# Design review: a nanobody against a BrnT family toxin

The target was a BrnT family toxin from Polynucleobacter tropicus, possibly a single domain of it. The site spanned its N-terminal strand, the helices and loops that follow, and a strand and loop region further along the chain.

Target sequence: MDFEWDLAKSNACRNSRNFDFAYVIAIFVDPTLLVEHDQRWDYGEERFRALGIVEGKVYVVVFTRRDKAIRIISARRANGMEVKRYEKNSSSQR

Starting nanobody (VHH): DVQLVESGGGLVQPGGSLRLSCAASESISSWPVVAWYRQGPGEQRELVAVITSDGTTRYADSVKGRFTISRDNAKNMVYLLMSNLRPEDTAVYYCNRGGLGPWGQGTQVTVSS

Backbone model:
């Protein structure tokens, strides 16, 4: 599996949030990753919203699939409601 | 409190090779990612390569097939093997955990004929 993203978007994330898209690649090895379909897609390109944990913190990553790669579109820390949704999902998968 | 020390840079001719090293002050075995970045003159810092704890790697398109990232958890070292270097690879190179502070001093790579 490969990853790609827009350099400017990753740099903006790093500058404003103190992590970049390289860091959130790690959510995709989270065995309890919660993936949902994002209804705000373009024709021919589905978008997904992933909630995953890295170093004890939950992140929200929007991505699409491209050929054999995951294209990361945006990333941020999860809010309190999203953390609770992630935690409910992870405990039910145990 | 994590300290990162980059080394191995230098002056090299086009087509040459260098191996960059990054020493960490703590165990890197629990780090979910570690990465190399570079910043050329007047440019923004950009990701060059990343490796996850499970060994998944990703490279910028400009360096695919020429650069190889690796990690040695036992020595707390991260490496970037650079081959077929080009003038556009000239930059200060940094290692980091995915944009998290703090940053090291970096190591200068200069590719010039």
């Amino acid at each position: 599996m490969d990853f790609e993203w827009d350099l400017a978007k990753s740099n903006a994330c790093r500058n404003s949030r103190n992590f970049d898209f390289a860091y959130v690649i790690a959510i995709f090895v989270d065995p309890t990753l919660l993936v949902e379909h994002d209804q705000r897609w373009d024709y021919g390109e589905e978008r997904f919203r992933a909630l995953g944990i890295v170093e004890g913190k939950v992140y929200v990553v929007v991505f699409t699939r491209r050929d054999k790669a995951i294209r990361i579109i945006s990333a941020r820390r999860a809010n309190g409601m999203e953390v609770k949704r992630y935690e409910k999902n992870s405990s039910s998968q145990r | 409190d994590v300290q990162l020390v980059e080394s191995g840079g230098g002056l090299v001719q086009p087509g040459g090779s260098l191996r960059l090293s990054c020493a960490a002050s703590e165990s890197i075995s629990s780090w979910p990612v570690v990465a190399w970045y570079r910043q050329g003159p007047g440019e923004q810092r950009e990701l060059v390569a990343v490796i996850t704890s499970d060994g998944t790697t990703r490279y910028a398109d400009s360096v695919k097939g020429r650069f190889t990232i690796s990690r040695d958890n036992a020595k707390n070292m991260v490496y970037l093997l650079m081959s077929n270097l080009r003038p556009e690879d000239t930059a200060v190179y940094y290692c980091n955990r995915g944009g998290l502070g703090p940053w090291g001093q970096g190591t200068q790579v200069t590719v010039s004929s």

Nothing was measured in a lab: all structures were predicted, and each effect was judged by how the modelled interface scored. Numbering is sequential along each chain, with no antibody scheme applied.

In the starting model, the binder's CDR3 paired Arg97 with target Glu55, hydrogen bonded Gly98 to the backbone of target Asp20, and laid Leu100 against target Phe19 and Tyr23. CDR1 also met that tyrosine, CDR2 reached target Phe3, Trp5, Ala22 and Ile25, and the framework added contacts with target Trp5, Arg14 and Asp20, among others. Each round edited the best binder so far, called the parent, and was compared with it.

## 1. Valine 33 to tyrosine

Changing valine 33 to tyrosine was predicted to destabilize the complex severely. The CDR1 valine had rested against target Tyr23, and the variant could not be placed reliably. A phenol ring may have been too large for the space beside that target residue.

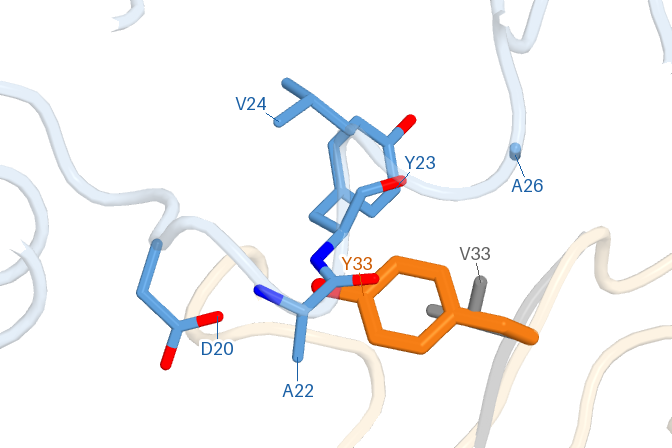
Valine 33 to tyrosine, overlaid on the parent's pose, with the old side chain gray, the new one orange and target residues, including Tyr23 and Ala26, blue. These views use one predicted model apiece and draw its polar contacts as dashes; a bond that most other predictions lack is treated as absent in the text.

## 2. Arginine 58 to lysine

With arginine 58 changed to lysine, computed binding went up, and the edit was carried forward. In CDR2, the arginine had lain against target Phe3 and Trp5 and hydrogen bonded to the Phe3 backbone. Lysine gave up that bond, kept both aromatic contacts and added target Glu4. Elsewhere, binder Arg45 lost its backbone hydrogen bond to target Asn11, and binder Lys64 its salt bridge with target Asp2. The slimmer chain may have fitted the rings better, but the contacts did not clearly explain the gain.

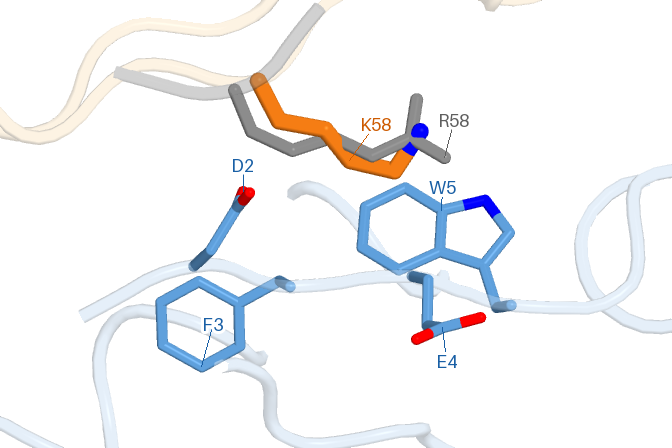
Arginine 58 to lysine beside target Phe3, Glu4 and Trp5.

## 3. Valine 33 to leucine

The edit of valine 33 to leucine was far inferior by the score. The parent's contact with target Tyr23 gave way to an uncertain binding mode. Leucine is also hydrophobic, so its extra length or different branching was the likelier problem.

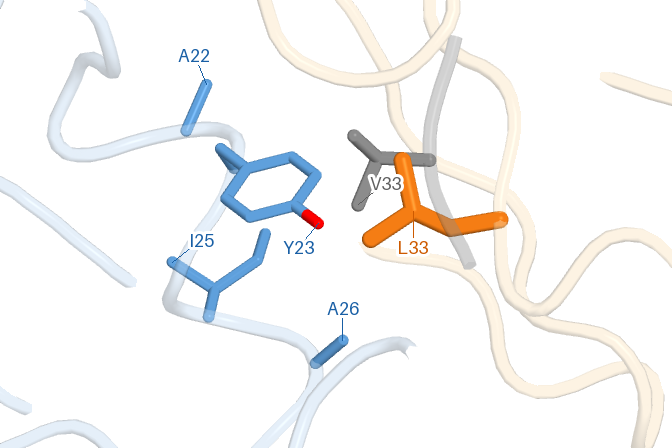
Valine 33 to leucine near target Ala22, Tyr23 and Ala26.

## 4. Glycine 99 to tyrosine

Computed binding fell sharply on changing glycine 99 to tyrosine. This CDR3 glycine had only grazed the target, whereas tyrosine made a backbone hydrogen bond to target Arg14 and contacted Asn18, Phe19 and Tyr23. Despite some gains elsewhere, binder Arg45, Val50 and Thr52 lost contacts, and binder Asp61 approached the like charge of target Asp2. Accommodating the ring probably shifted the wider interface.

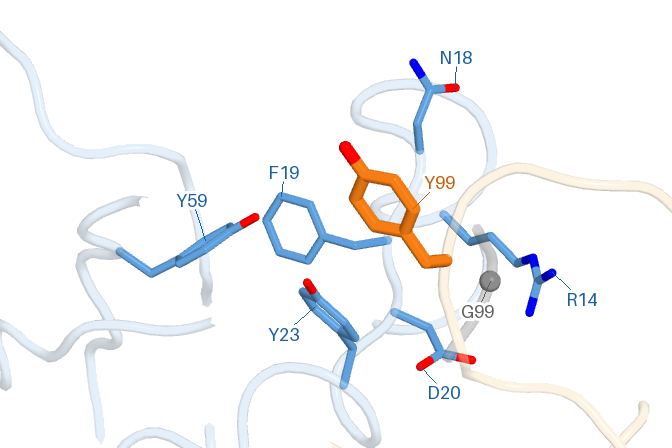
Glycine 99 to tyrosine among target Arg14, Asn18, Phe19 and Tyr23.

## 5. Glycine 98 to arginine

Changing glycine 98 to arginine was expected to hurt badly. The main-chain hydrogen bond to target Asp20 was replaced by a bond to the backbone of target Asn18 and contact with Tyr23. A few contacts appeared elsewhere, but binder framework residues Tyr37, Arg45 and Glu46 each lost one, suggesting that the long side chain disturbed how the nanobody sat.

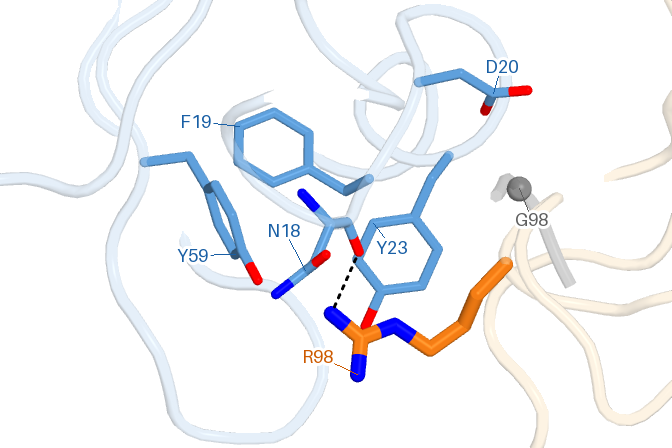
Glycine 98 to arginine with target Asn18, Asp20 and Tyr23.

## 6. Glycine 101 to proline

The edit of glycine 101 to proline was predicted to stabilize the complex, and it joined Lys58 in the parent. Glycine had made no consistent target contact, while proline rested on target Asn18. Because proline restricts the backbone, it may also have helped hold CDR3 in its bound shape.

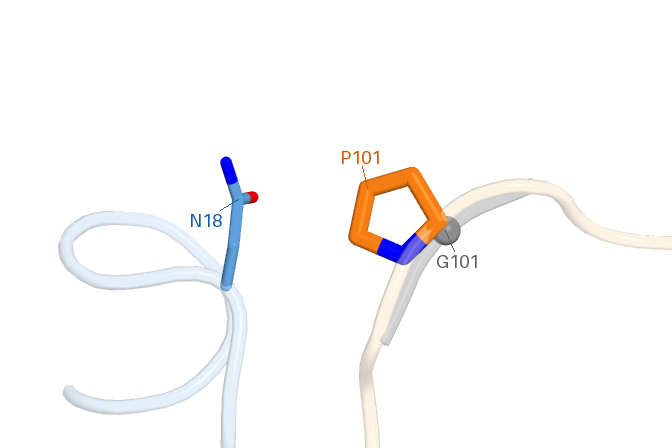
Glycine 101 to proline next to target Asn18.

## 7. Valine 33 to tyrosine, threonine 56 to leucine

Together, valine 33 to tyrosine and threonine 56 to leucine sent computed binding far down. The valine had contacted target Tyr23, and the CDR2 threonine had brushed target Met1 and Phe3; the variant had no dependable placement. Tyrosine 33 had already been damaging alone, so the leucine's effect remained unknown.

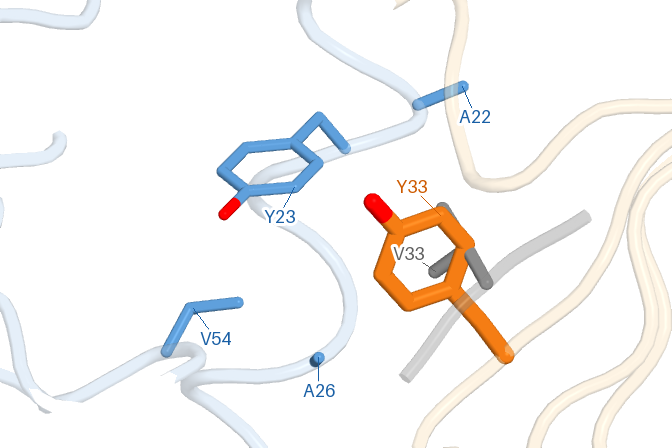
Valine 33 to tyrosine near target Ala22, Tyr23, Ala26 and Val54.

## 8. Glycine 98 to asparagine

Changing glycine 98 to asparagine gave a design far inferior by the score. The prediction was too uncertain to show whether the backbone bond to target Asp20 survived. Such a close approach of two backbones plausibly left little room for a side chain.

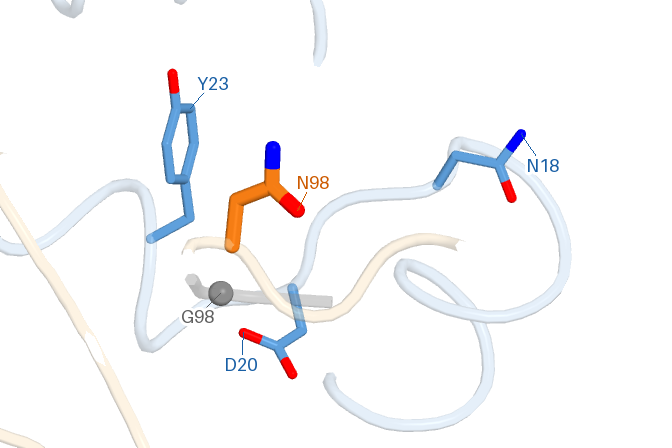
Glycine 98 to asparagine, overlaid on the parent's pose, with target Asn18, Asp20 and Tyr23.

## 9. Valine 33 to leucine, lysine 58 to tyrosine

Pairing valine 33 to leucine with lysine 58 to tyrosine was predicted to destabilize the complex greatly. The old residues had touched target Tyr23 and the Phe3/Trp5 pair, respectively, and no trustworthy arrangement emerged for the new ones. Leucine 33 alone had caused a similar loss, so this round said little about an aromatic at position 58.

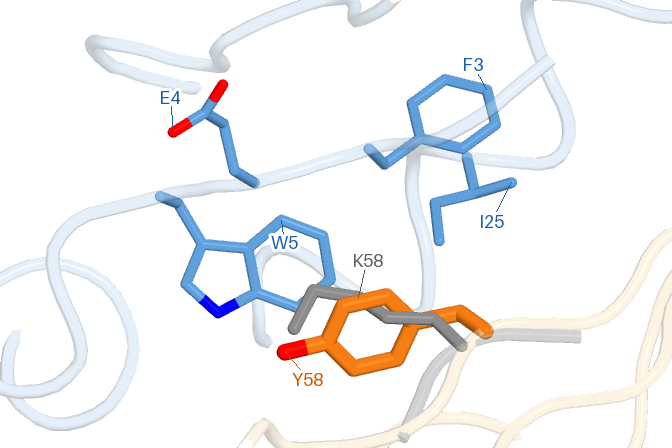
Lysine 58 to tyrosine beside target Phe3, Glu4, Trp5 and Ile25.

## 10. Glycine 98 to serine

Computed binding dropped steeply with glycine 98 changed to serine. Where glycine had bonded to the backbone of target Asp20, serine left the docking unresolved. Even a small side chain appeared to be too much, perhaps because the loop needed backbone angles that favor glycine.

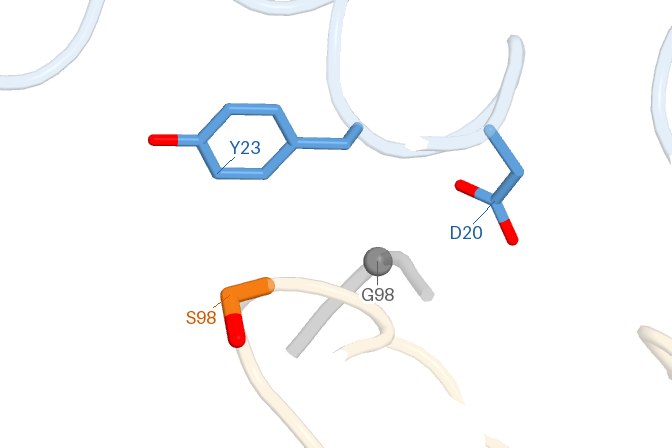
Glycine 98 to serine with target Asp20 and Tyr23.

## 11. Glycine 99 to aspartate

The edit of glycine 99 to aspartate was expected to hurt severely. Glycine had skimmed target Arg14, Asn18, Phe19 and Asp20, and the variant found no convincing position. Repulsion from target Asp20 was possible, but crowding would also account for the earlier loss with uncharged tyrosine.

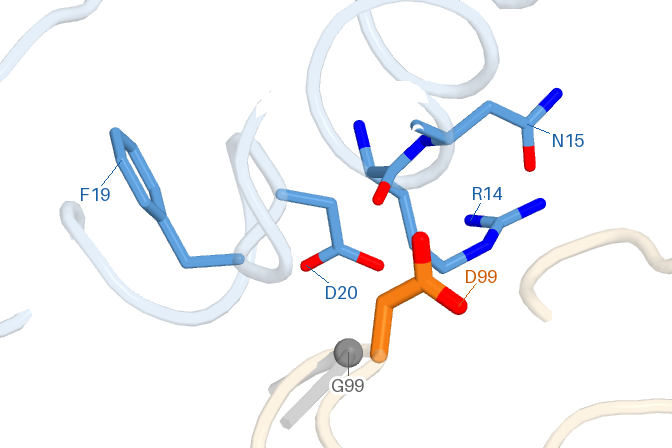
Glycine 99 to aspartate, overlaid on the parent's pose, near target Arg14, Phe19 and Asp20.

## 12. Glycine 98 to asparagine, leucine 100 to isoleucine

Combining glycine 98 to asparagine with leucine 100 to isoleucine proved far inferior by the score. Neither the glycine's bond to target Asp20 nor the leucine's contacts with target Phe19 and Tyr23 could be followed into the uncertain model. Asparagine had sufficed for a large loss in round 8, so isoleucine could not be judged.

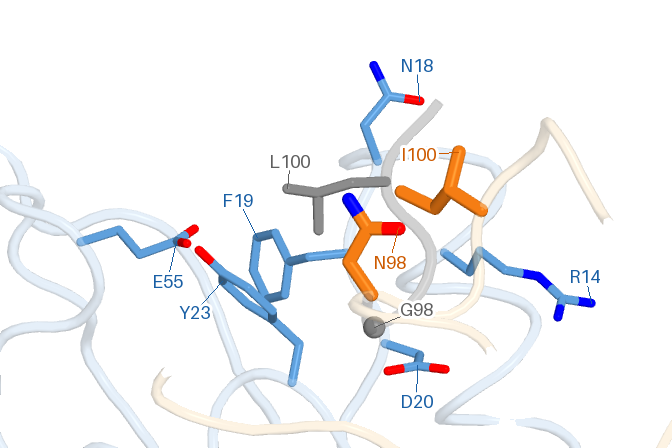
Glycine 98 to asparagine and leucine 100 to isoleucine, with target Phe19, Asp20 and Tyr23.

## 13. Arginine 97 to glycine

A large destabilization was predicted for arginine 97 to glycine. The edit removed the CDR3 side chain that had formed a salt bridge with target Glu55, and the binder no longer docked with confidence. That charge pair probably anchored the loop, although the flexibility of three consecutive glycines could also have contributed.

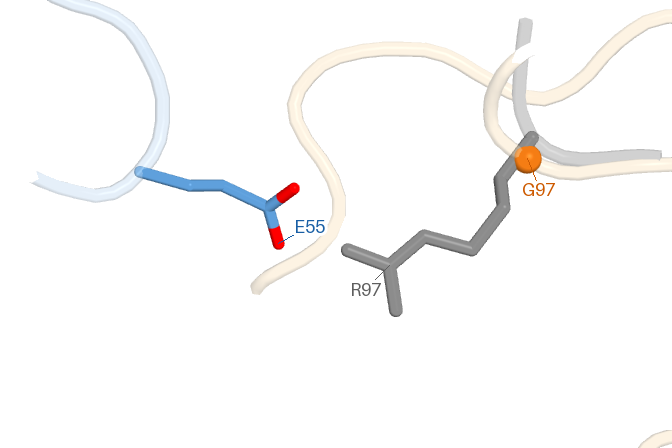
Arginine 97 to glycine, overlaid on the parent's pose, opposite target Glu55.

## 14. Threonine 56 to leucine, glycine 98 to aspartate

With threonine 56 changed to leucine and glycine 98 to aspartate, computed binding went down heavily. The threonine had lightly touched target Met1 and Phe3, and the glycine had bonded to target Asp20; the new contacts could not be read reliably. Given the earlier rounds, losing the glycine was the likelier cause, though neither edit was tested alone.

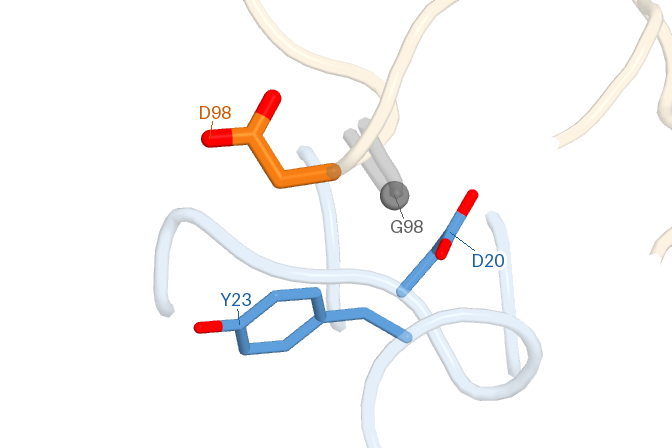
Glycine 98 to aspartate near target Asp20 and Tyr23.

## 15. Tryptophan 31 to isoleucine, leucine 100 to lysine

Changing tryptophan 31 to isoleucine and leucine 100 to lysine gave a design superior by the score, and both edits entered the parent. Neither residue at CDR1 position 31 held a steady target contact. Lysine kept the leucine's contacts with target Phe19 and Tyr23, and binder Asp54 newly met target Val29. Lysine can lay its hydrocarbon stem along aromatic rings, and its charge may have suited a site containing target Asp20 and Glu55. The gain could not be assigned to either edit, however.

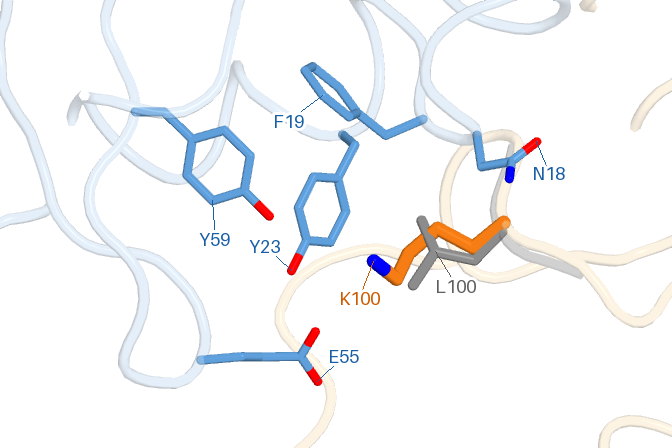
Leucine 100 to lysine among target Phe19, Tyr23, Glu55 and Tyr59.

## 16. Valine 50 to leucine, glycine 99 to leucine

The edits valine 50 to leucine and glycine 99 to leucine were together expected to hurt greatly. The CDR2 valine had sat against target Ala22, and the glycine had lain close to target Arg14 and Asn18 through Asp20. With both enlarged, the binding geometry was indeterminate. This fitted crowding at position 99 but left position 50 an open question.

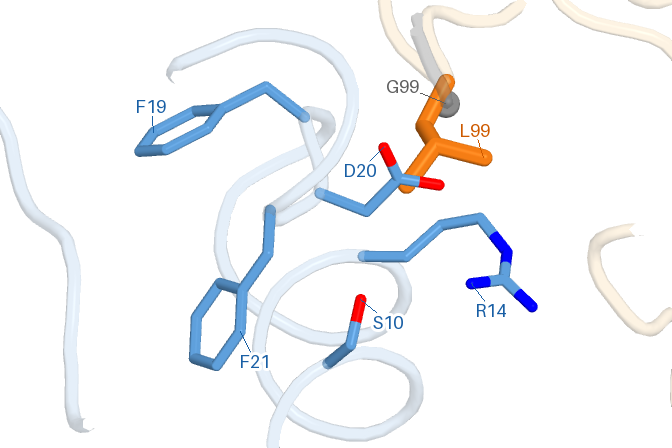
Glycine 99 to leucine, overlaid on the parent's pose, near target Arg14, Phe19 and Asp20.

## 17. Valine 33 to lysine

Computed binding plunged on changing valine 33 to lysine. No credible arrangement replaced the valine's contact with target Tyr23. Aromatic, aliphatic and charged replacements had now all fared poorly, pointing to their shared feature: each was longer than valine.

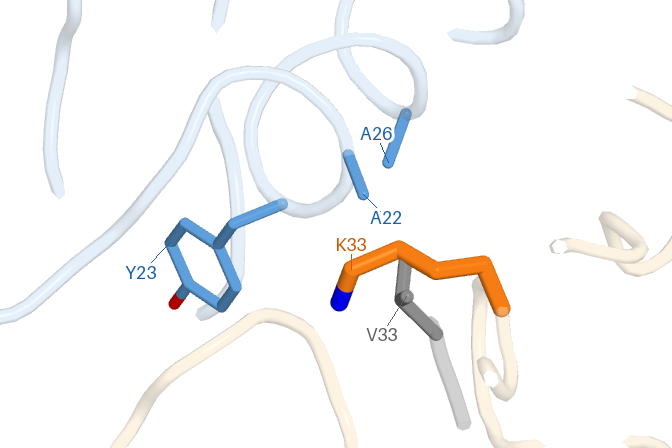
Valine 33 to lysine beside target Ala22, Tyr23 and Ala26.

## 18. Aspartate 54 to tyrosine

Changing aspartate 54 to tyrosine left computed binding about level, and the parent was retained. Both side chains contacted target Val29 from CDR2. Since a small acid and a large aromatic served similarly, this contact probably contributed little specificity.

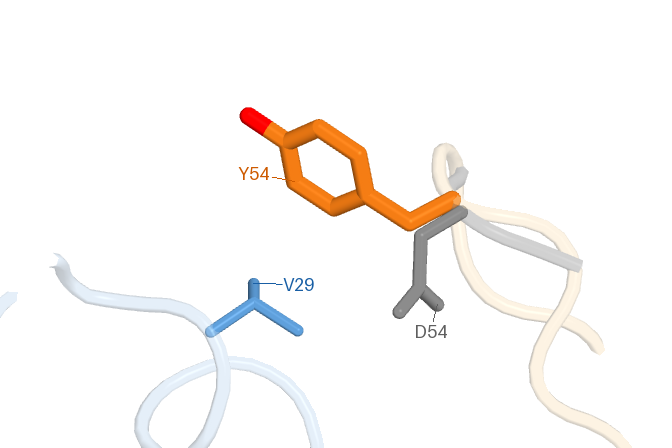
Aspartate 54 to tyrosine next to target Val29.

## 19. Glycine 98 to arginine, lysine 100 to phenylalanine

Glycine 98 to arginine with lysine 100 to phenylalanine was predicted to destabilize the complex strongly. This time arginine kept the backbone bond to target Asp20, while adding contact with Tyr23 and a salt bridge with Glu55. Position 100, however, left target Phe19 and Tyr23 for Asn18, binder Pro101 lost that asparagine, and binder Tyr37 lost target Arg14. Arginine may have displaced its neighbors, though the edits' effects were not separable. Preserving the backbone bond was evidently not enough.

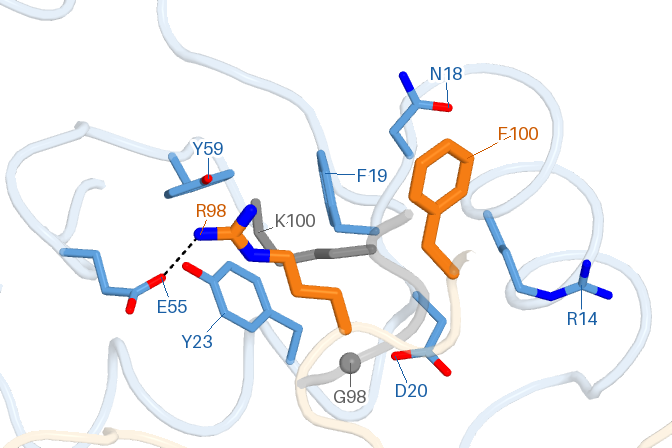
Glycine 98 to arginine and lysine 100 to phenylalanine, with target Asn18, Asp20, Tyr23 and Glu55.

## The final design

The best design came from round 15 and carried tryptophan 31 to isoleucine, arginine 58 to lysine, leucine 100 to lysine and glycine 101 to proline. It was far superior to the start by the score, and its interface was predicted with confidence.

Final sequence: DVQLVESGGGLVQPGGSLRLSCAASESISSIPVVAWYRQGPGEQRELVAVITSDGTTKYADSVKGRFTISRDNAKNMVYLLMSNLRPEDTAVYYCNRGGKPPWGQGTQVTVSS

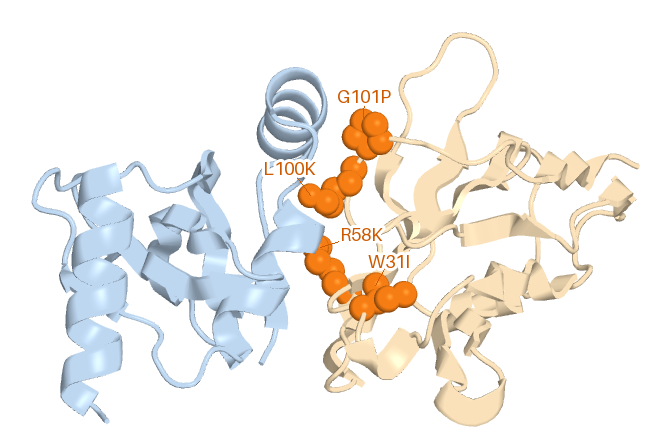
The final complex, with the target pale blue, the binder pale orange and side chains that differ from the start as orange spheres.

## What this target wants from a binder

The predictions favored a CDR3 that lay close along target Asn18 to Asp20. It used a positive Arg97 opposite target Glu55, glycines at 98 and 99, a long aliphatic stem at 100 against target Phe19 and Tyr23, and Pro101 on target Asn18. Lysine at 100 was supported only together with isoleucine at 31.

Elsewhere, they favored a compact Val33 against target Tyr23, and lysine over arginine at 58 against target Phe3 and Trp5. Binder framework residues Tyr37, Arg45, Leu47 and Trp103 also carried contacts but were never edited, while position 54 tolerated a very different side chain.

The changes to avoid were added bulk at binder position 33, side chains at 98 or 99, and removal of the Arg97 side chain. Even when larger residues at 98 or 99 made new contacts, computed binding fell, so the close fit of that loop appeared to matter more than extra interactions.